Interviewer: The target is a type II toxin-antitoxin system toxin of the RelE/ParE family, from Pseudomonadota: MTYEPNSNNDENRVYELEFNETALKEFETLNATIAEQFLKKLEEVLLNPHIPKNKLHGANAKNLYKIKLRKVGYRLVYEVRDDKLVVLVITVGRRDTVYDNI

The starting binder is a nanobody, numbered sequentially along its chain: AVQLQASGGGFVQPGGSLRLSCAASGFTGIITPMGWFRQAPGKEREFVSYIGWYSGSTYYEDSVKGRFTISRDNSKNTVYLQMNSLRAEDTATYYCAARIISYSSGRMEEYWGQGTQVTVSS

The two are predicted to dock like this:
């Protein structure tokens, strides 16, 4: 069942959102306002998860992307798995520590 | 157990209005998104509308755009479908659906309500 209406045919993919075990626990500790802001952005990401300006670079950056909440200094990292149409949240946390788990 | 309870269907004449409701209960997790599908007898189920639970972004099938309005009340875990200017072609069973991420699994699962009948006839 797709959530996309009869829209742009070149991007008919519908991605599903998943959290790995670590990210789920991190997400559960966020205050509700921060969690809600991330969920707003994730809902938009599921429609088009490849956002080049947000792509992470490096030897272990295999389709990793970031979401920033600039005013509160939080970041979320997700992996795009095109073969399964999944956006997998890898980690979420404060900017100064979020990349420690990557 | 997760339950989606759809209500608000009925009989109406062409040009009339109905408002559907769908309330979600029995889950521990994250809803994203919720929406409506419909199925007329002998036809395949078709998309009608959905709303991003957190973003509030709305999407509509072309034939209902401008006549139907989806909305949500996050405090009640409920979505609404206001259907105006109803036509005979809108006659169908209307099903609500939600995607919910369980806190126990971290995986998105799709749930469906039992449906509510909408009949538009003179």

Designer: Every structure and binding effect here is computed rather than measured.

Interviewer: What happens with the binder edits T32K and Y54W?

Designer: Computed binding goes down, so the starting design remains the baseline. The binder's Thr32, in CDR1, hydrogen-bonds to target Glu43, while Tyr54, in CDR2, lies against the target's helical residues Glu36, Leu39, Lys40 and Glu43. Both replacements are larger, but the variant cannot be placed reliably, and neither edit can be blamed alone.

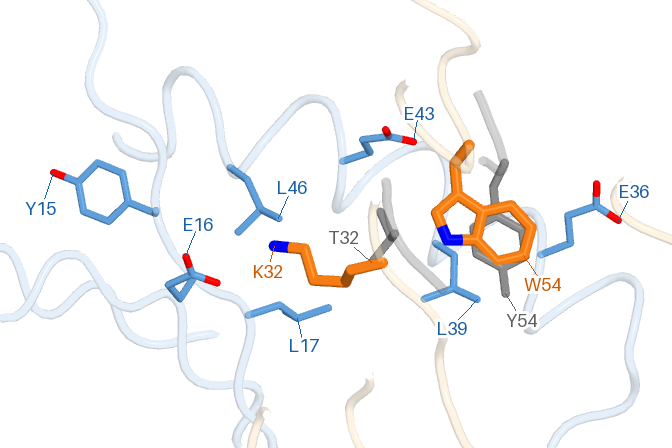
Y54W and T32K near target Leu17, Leu39 and Glu43, with old side chains gray, new ones orange and target residues blue. Here and below, any dashes link polar atoms that lie close in one sampled model; the text counts only contacts that most of the models share.

Interviewer: What about I101V, in CDR3?

Designer: Computed binding goes up, and this becomes the baseline. Valine is one carbon smaller than isoleucine but still reaches Leu17 and Phe19 on the target's strand. Elsewhere, binder Tyr50 picks up target Val14, while binder Thr32 and Tyr54 lose target Glu43 and Glu36, respectively. The smaller side chain may fit this hydrophobic patch more comfortably, though the contacts do not clearly explain the gain.

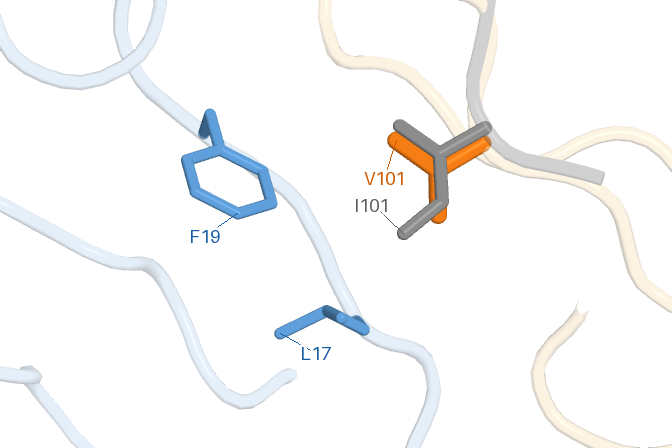
I101V beside target Leu17 and Phe19.

Interviewer: How do T32L and S105T fare together?

Designer: The variant is more likely to bind, by the model, and both edits carry forward. Binder Thr32 only grazes target Leu17 and Leu46, whereas leucine rests against Leu17 and Glu43, plausibly filling space between strand and helix. Binder position 105 stays peripheral. Binder Arg107 gains contact with target Glu18, and binder Met108 gains packing and a backbone hydrogen bond with target Leu17, although the Val14 contact disappears. Leucine looks the likelier contributor, but it is not isolated.

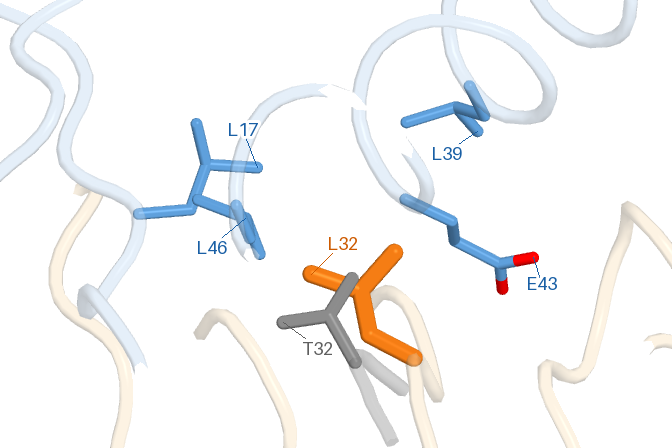
T32L among target Leu17, Leu39, Glu43 and Leu46.

Interviewer: And Y54N with E110Q?

Designer: Computed binding falls. Binder Asn54 keeps the backbone hydrogen bond to target Glu43 and adds another bond to it, but no longer reaches Glu36. Binder position 110 trades contact with target Met1 for a faint brush with Tyr3. An extra hydrogen bond may not repay the loss of a broad aromatic surface, though either edit could contribute.

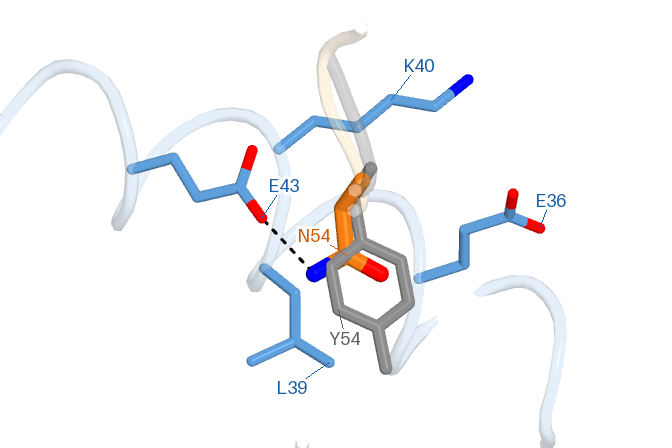
Y54N facing target Glu36, Leu39, Lys40 and Glu43.

Interviewer: What do Y59L and G106Y do?

Designer: They make the design far less likely to bind, by the model. In the baseline, binder Tyr59 leans on target Pro5, and binder Gly106 pairs its backbone with that of target Phe19. A bulky ring replacing glycine might crowd that close approach, but there is no dependable arrangement of the variant to confirm this.

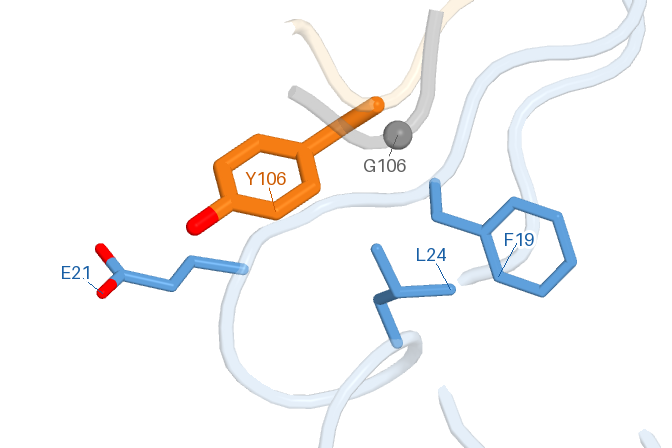
G106Y near target Phe19, Glu21 and Leu24.

Interviewer: Suppose the edits are Y54I and Y59F?

Designer: Computed binding drops sharply. The binder exchanges its ring against the target helix for a smaller, branched side chain, and loses the hydroxyl from its ring beside target Pro5. The predicted complex is too uncertain to show new contacts, so reduced coverage of the helix is only a possible cause.

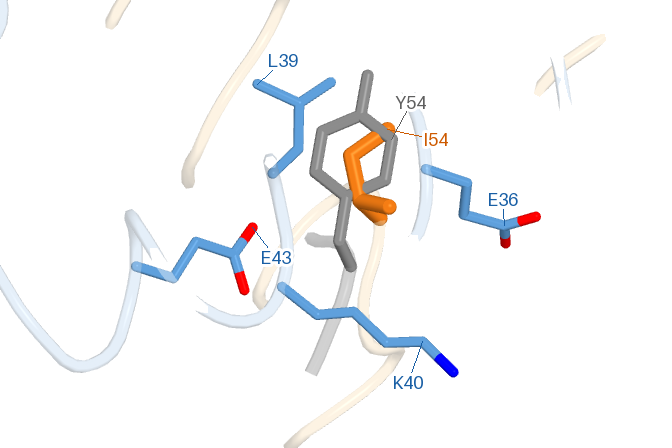
Y54I alongside target Glu36, Leu39, Lys40 and Glu43.

Interviewer: How about Y54V and Y103I?

Designer: By the model, binding becomes much less likely. Binder Tyr54 has extensive contact with the target helix, whereas Tyr103, in CDR3, only skims target Leu24 and Glu28. That makes the short valine the more natural suspect, but the variant has no trustworthy placement and the edits are not separated.

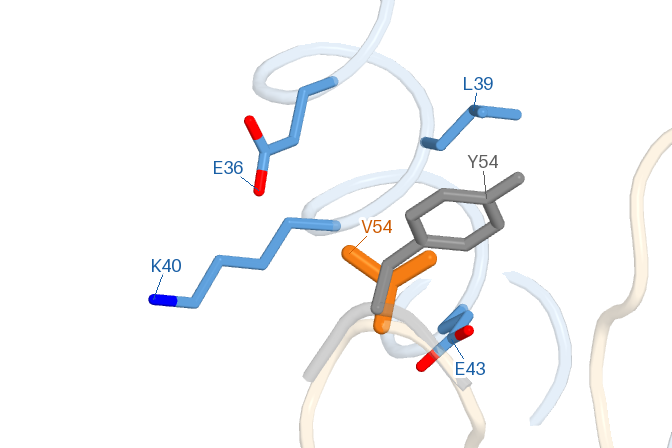
Y54V with target Glu36, Leu39, Lys40 and Glu43.

Interviewer: What if Y54I comes with R99D?

Designer: Computed binding goes down a long way. Here binder Ile54 touches the same target residues as tyrosine. Binder Arg99 hydrogen-bonds to the backbone of target Met1 and lies against Tyr3, while aspartate merely contacts Met1. Binder Ser55 gains target Lys40, but binder Leu32 loses target Glu43, and binder Tyr50 and Tyr59 leave target Pro5. A short, negative side chain may be a poor substitute for arginine near this acidic target surface.

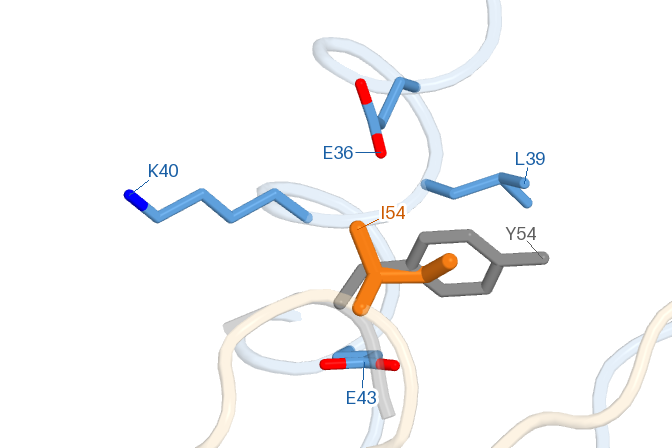
Y54I against target Glu36, Leu39, Lys40 and Glu43.

Interviewer: Where do M108L and E110R lead?

Designer: To a large fall in computed binding. Binder Leu108 preserves the packing and backbone bond with target Leu17 but loses Glu16, and binder Arg110 finds no consistent partner in place of target Met1. Binder Val101 also loses target Leu17, and binder Pro33 and Arg99 lose target Tyr3, although binder Tyr103 gains target Leu24. Branching at one position or charge reversal at the other may shift how CDR3 sits.

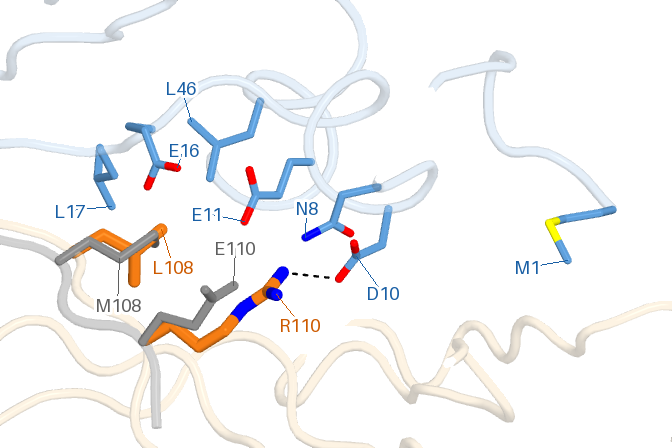
M108L and E110R with target Met1, Glu16, Leu17 and Leu46.

Interviewer: What is the result of Y54E and S55K?

Designer: The variant is far less likely to bind, by the model. Binder Tyr54 and Ser55 both make backbone hydrogen bonds to target Glu43, and serine adds one through its side chain. Glutamate could repel that carboxylate, while lysine lacks serine's short hydroxyl group. Both explanations are inferences, since the variant's position on the target is unresolved.

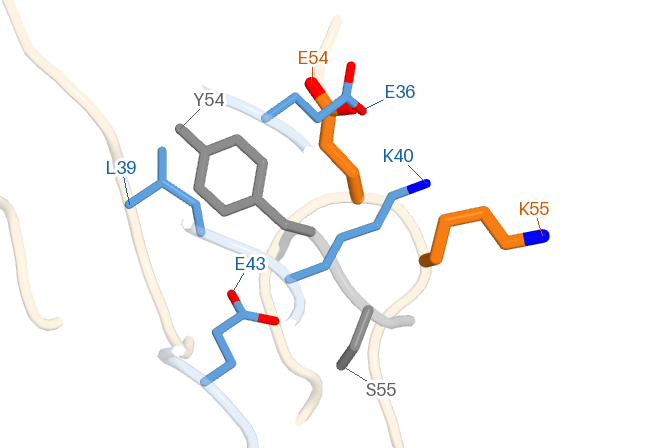
Y54E and S55K laid onto the earlier design's pose, near target Glu36, Leu39, Lys40 and Glu43.

Interviewer: And Y50F alone?

Designer: Computed binding is essentially unchanged, and the baseline keeps tyrosine. Binder Tyr50, in CDR2, contacts target Tyr3 and Pro5, while phenylalanine retains only Tyr3. Neither the hydroxyl nor this particular contact with the target's N-terminal loop appears to contribute much.

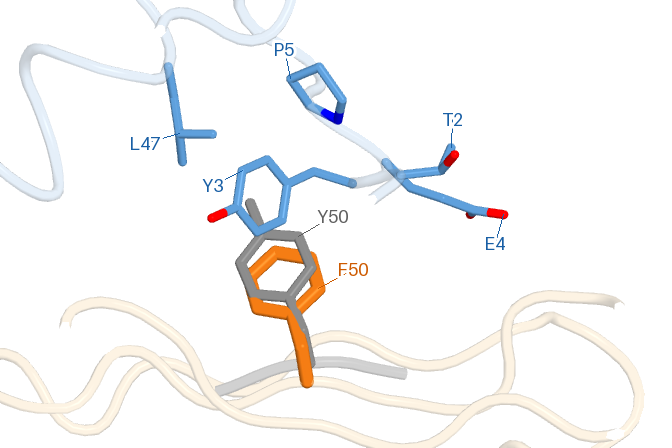
Y50F beside target Tyr3, Glu4 and Pro5.

Interviewer: What comes of L32N with R99L?

Designer: A steep decline in computed binding. Binder Asn32 still meets target Glu43 but loses Leu17, a hydrophobic partner less suited to an amide. Binder Leu99 gives up arginine's contacts with target Met1 and Tyr3 and forms no lasting replacement. Leucine has neither arginine's reach nor its side-chain hydrogen-bond donors, so both edits plausibly cost something.

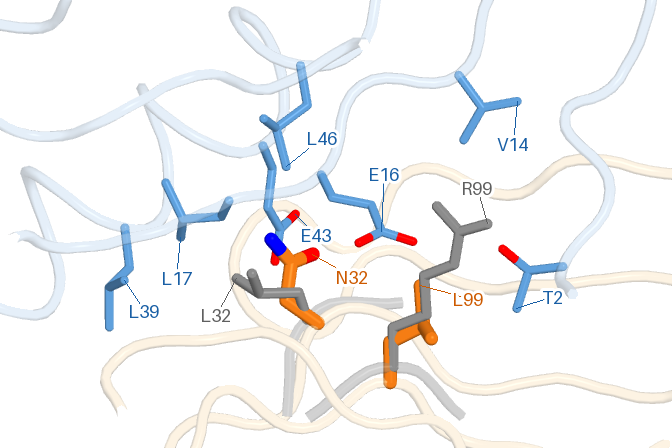
R99L and L32N near target Val14, Glu16, Leu17 and Glu43.

Interviewer: How does L32I with G106T compare?

Designer: It is much less likely to bind than the baseline, by the model. Binder Ile32 makes only glancing contact with target Leu17, Leu39, Glu43 and Leu46, suggesting that shape matters as well as hydrophobicity. Binder Thr106 keeps the backbone bond to target Phe19 and adds contact with Leu24. Binder Met108 gains target Leu46, but binder Tyr50 and Tyr59 lose target Pro5. Either edit might be tilting the binder.

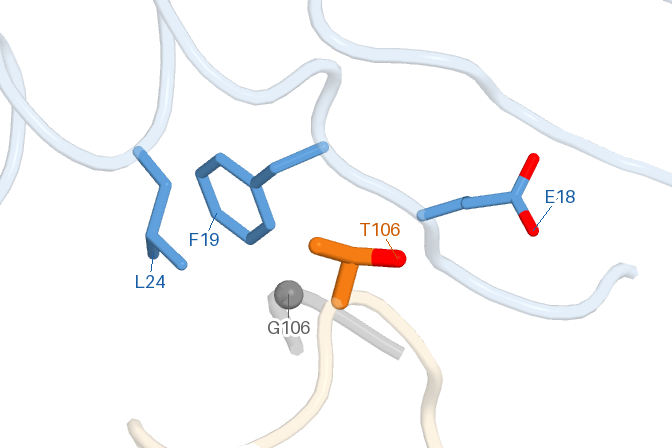
G106T next to target Glu18, Phe19 and Leu24.

Interviewer: What about Y59F plus R99I?

Designer: Computed binding goes down. Binder Phe59 only brushes target Pro5 and Leu47, and binder Ile99 has no persistent contact where arginine reaches target Met1 and Tyr3. The losses spread: binder Leu32 leaves target Glu43, and target Leu17 loses both its contact with binder Val101 and its backbone bond with binder Met108. Arginine again seems useful, though a second edit clouds the comparison.

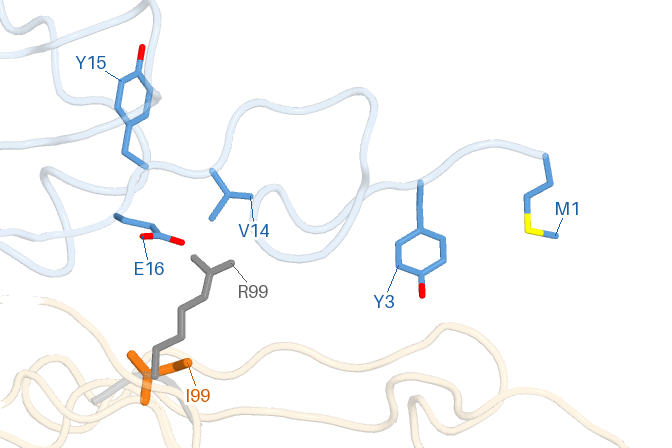
R99I with target Met1, Tyr3 and Glu16.

Interviewer: What does S55R do by itself?

Designer: Computed binding plunges, and here a single edit is responsible. Binder Ser55 holds target Glu43 through both backbone and hydroxyl. Arginine might seem a natural partner for glutamate, but its length probably suits this close arrangement poorly. The variant cannot be positioned with confidence, so the mechanism remains uncertain.

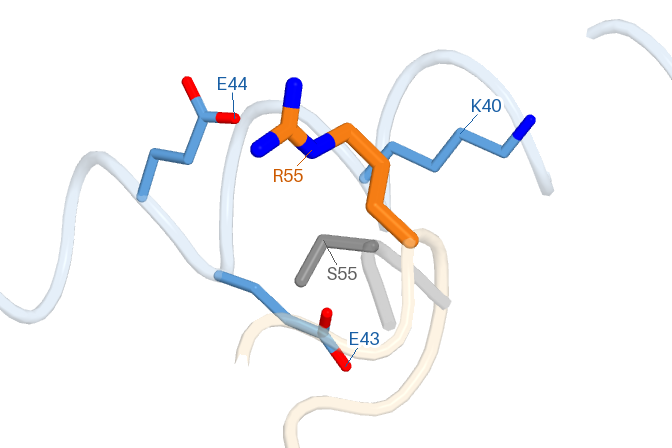
S55R laid onto the earlier design's pose, beside target Lys40, Glu43 and Glu44.

Interviewer: And the pair Y59K and G106L?

Designer: By the model, that design is far less likely to bind. Lysine removes the binder's ring from beside target Pro5, and leucine adds bulk where binder Gly106 bonds to the backbone of target Phe19. No reliable complex emerges, leaving lost ring contact and crowding as possible explanations.

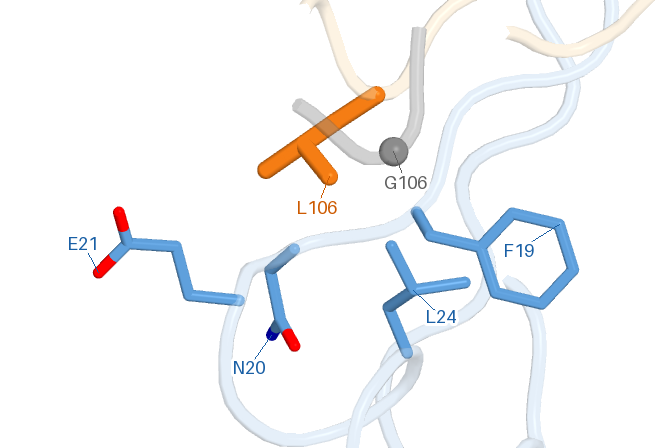
G106L near target Phe19, Asn20, Glu21 and Leu24.

Interviewer: What happens with Y54W and E110Q?

Designer: Computed binding rises, and both edits join the baseline. Binder Trp54 keeps tyrosine's contacts with target Glu36, Leu39, Lys40 and Glu43, including the backbone bond. Binder Gln110 leaves target Met1 and just grazes Thr2, while binder Pro33, Tyr50 and Arg99 all lose target Tyr3. The earlier Y54N variant also carries E110Q, so tryptophan is predicted to beat asparagine, perhaps by covering more of the helix. Its advantage over tyrosine is not isolated, and alongside T32K, in the starting design, it accompanies a fall.

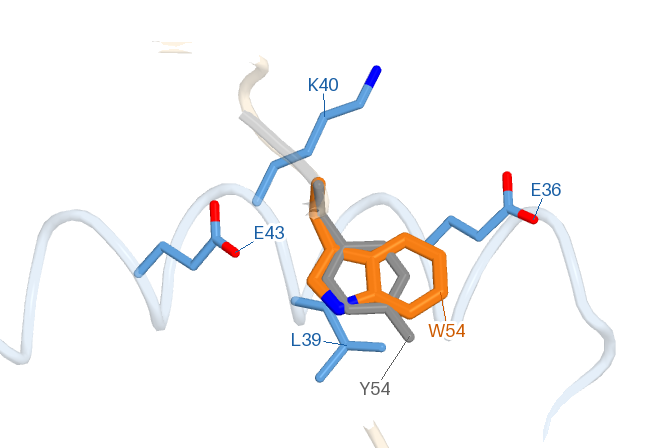
Y54W facing target Glu36, Leu39, Lys40 and Glu43.

Interviewer: How do W53R and R107Y fare?

Designer: Computed binding falls heavily. Binder Trp53 makes a backbone hydrogen bond to target Glu43, and binder Arg107 forms a salt bridge with target Glu18. Tyrosine cannot supply that charge pairing, and replacing tryptophan might alter the shape of CDR2. The variant's placement is too doubtful to distinguish these effects.

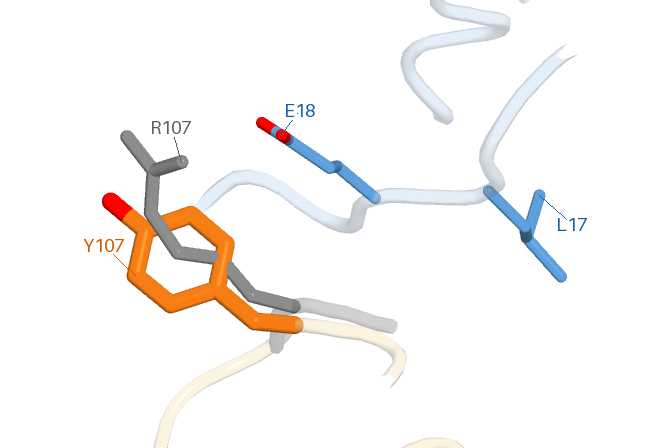
R107Y beside target Leu17 and Glu18.

Interviewer: Which design comes out best overall?

Designer: The one carrying T32L, Y54W, I101V, S105T and E110Q. By the model, it is far more likely to bind than the starting design, and its interface is predicted with moderate confidence.

Its sequence is: AVQLQASGGGFVQPGGSLRLSCAASGFTGIILPMGWFRQAPGKEREFVSYIGWWSGSTYYEDSVKGRFTISRDNSKNTVYLQMNSLRAEDTATYYCAARIVSYSTGRMEQYWGQGTQVTVSS

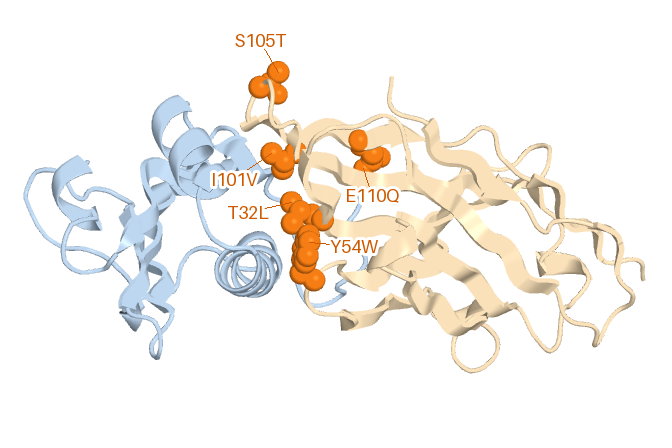
The whole final complex, with the target pale blue, the binder pale orange and side chains that differ from the start as orange spheres.

Interviewer: What does this target want from a binder?

Designer: The predictions favor a binder that engages both the helix around target Glu43 and the strand from Glu16 to Phe19. At the helix, binder positions 53 to 55 supply backbone hydrogen bonds, with a large aromatic preferred at 54 and a small serine at 55. Binder Leu32 spans target Leu17 and Glu43, and the unedited binder Ile30 covers target Phe19, Phe27 and Leu39.

Along the strand, they favor a compact hydrophobic valine at binder position 101, with binder Gly106 and Met108 pairing backbone to backbone with the target. In the final complex, binder Arg99 and Arg107 form salt bridges with target Glu16 and Glu18, respectively. Binder rings at 50 and 59 meet the target's N-terminal loop, and the hydroxyl at 50 appears dispensable.

The clearest thing to avoid is arginine at binder position 55. The predictions also lean against nonaromatic residues at 54, anything larger than glycine at 106, polar or beta-branched residues at 32, and replacing either Arg99 or Arg107, though those lessons come from paired edits and are less certain.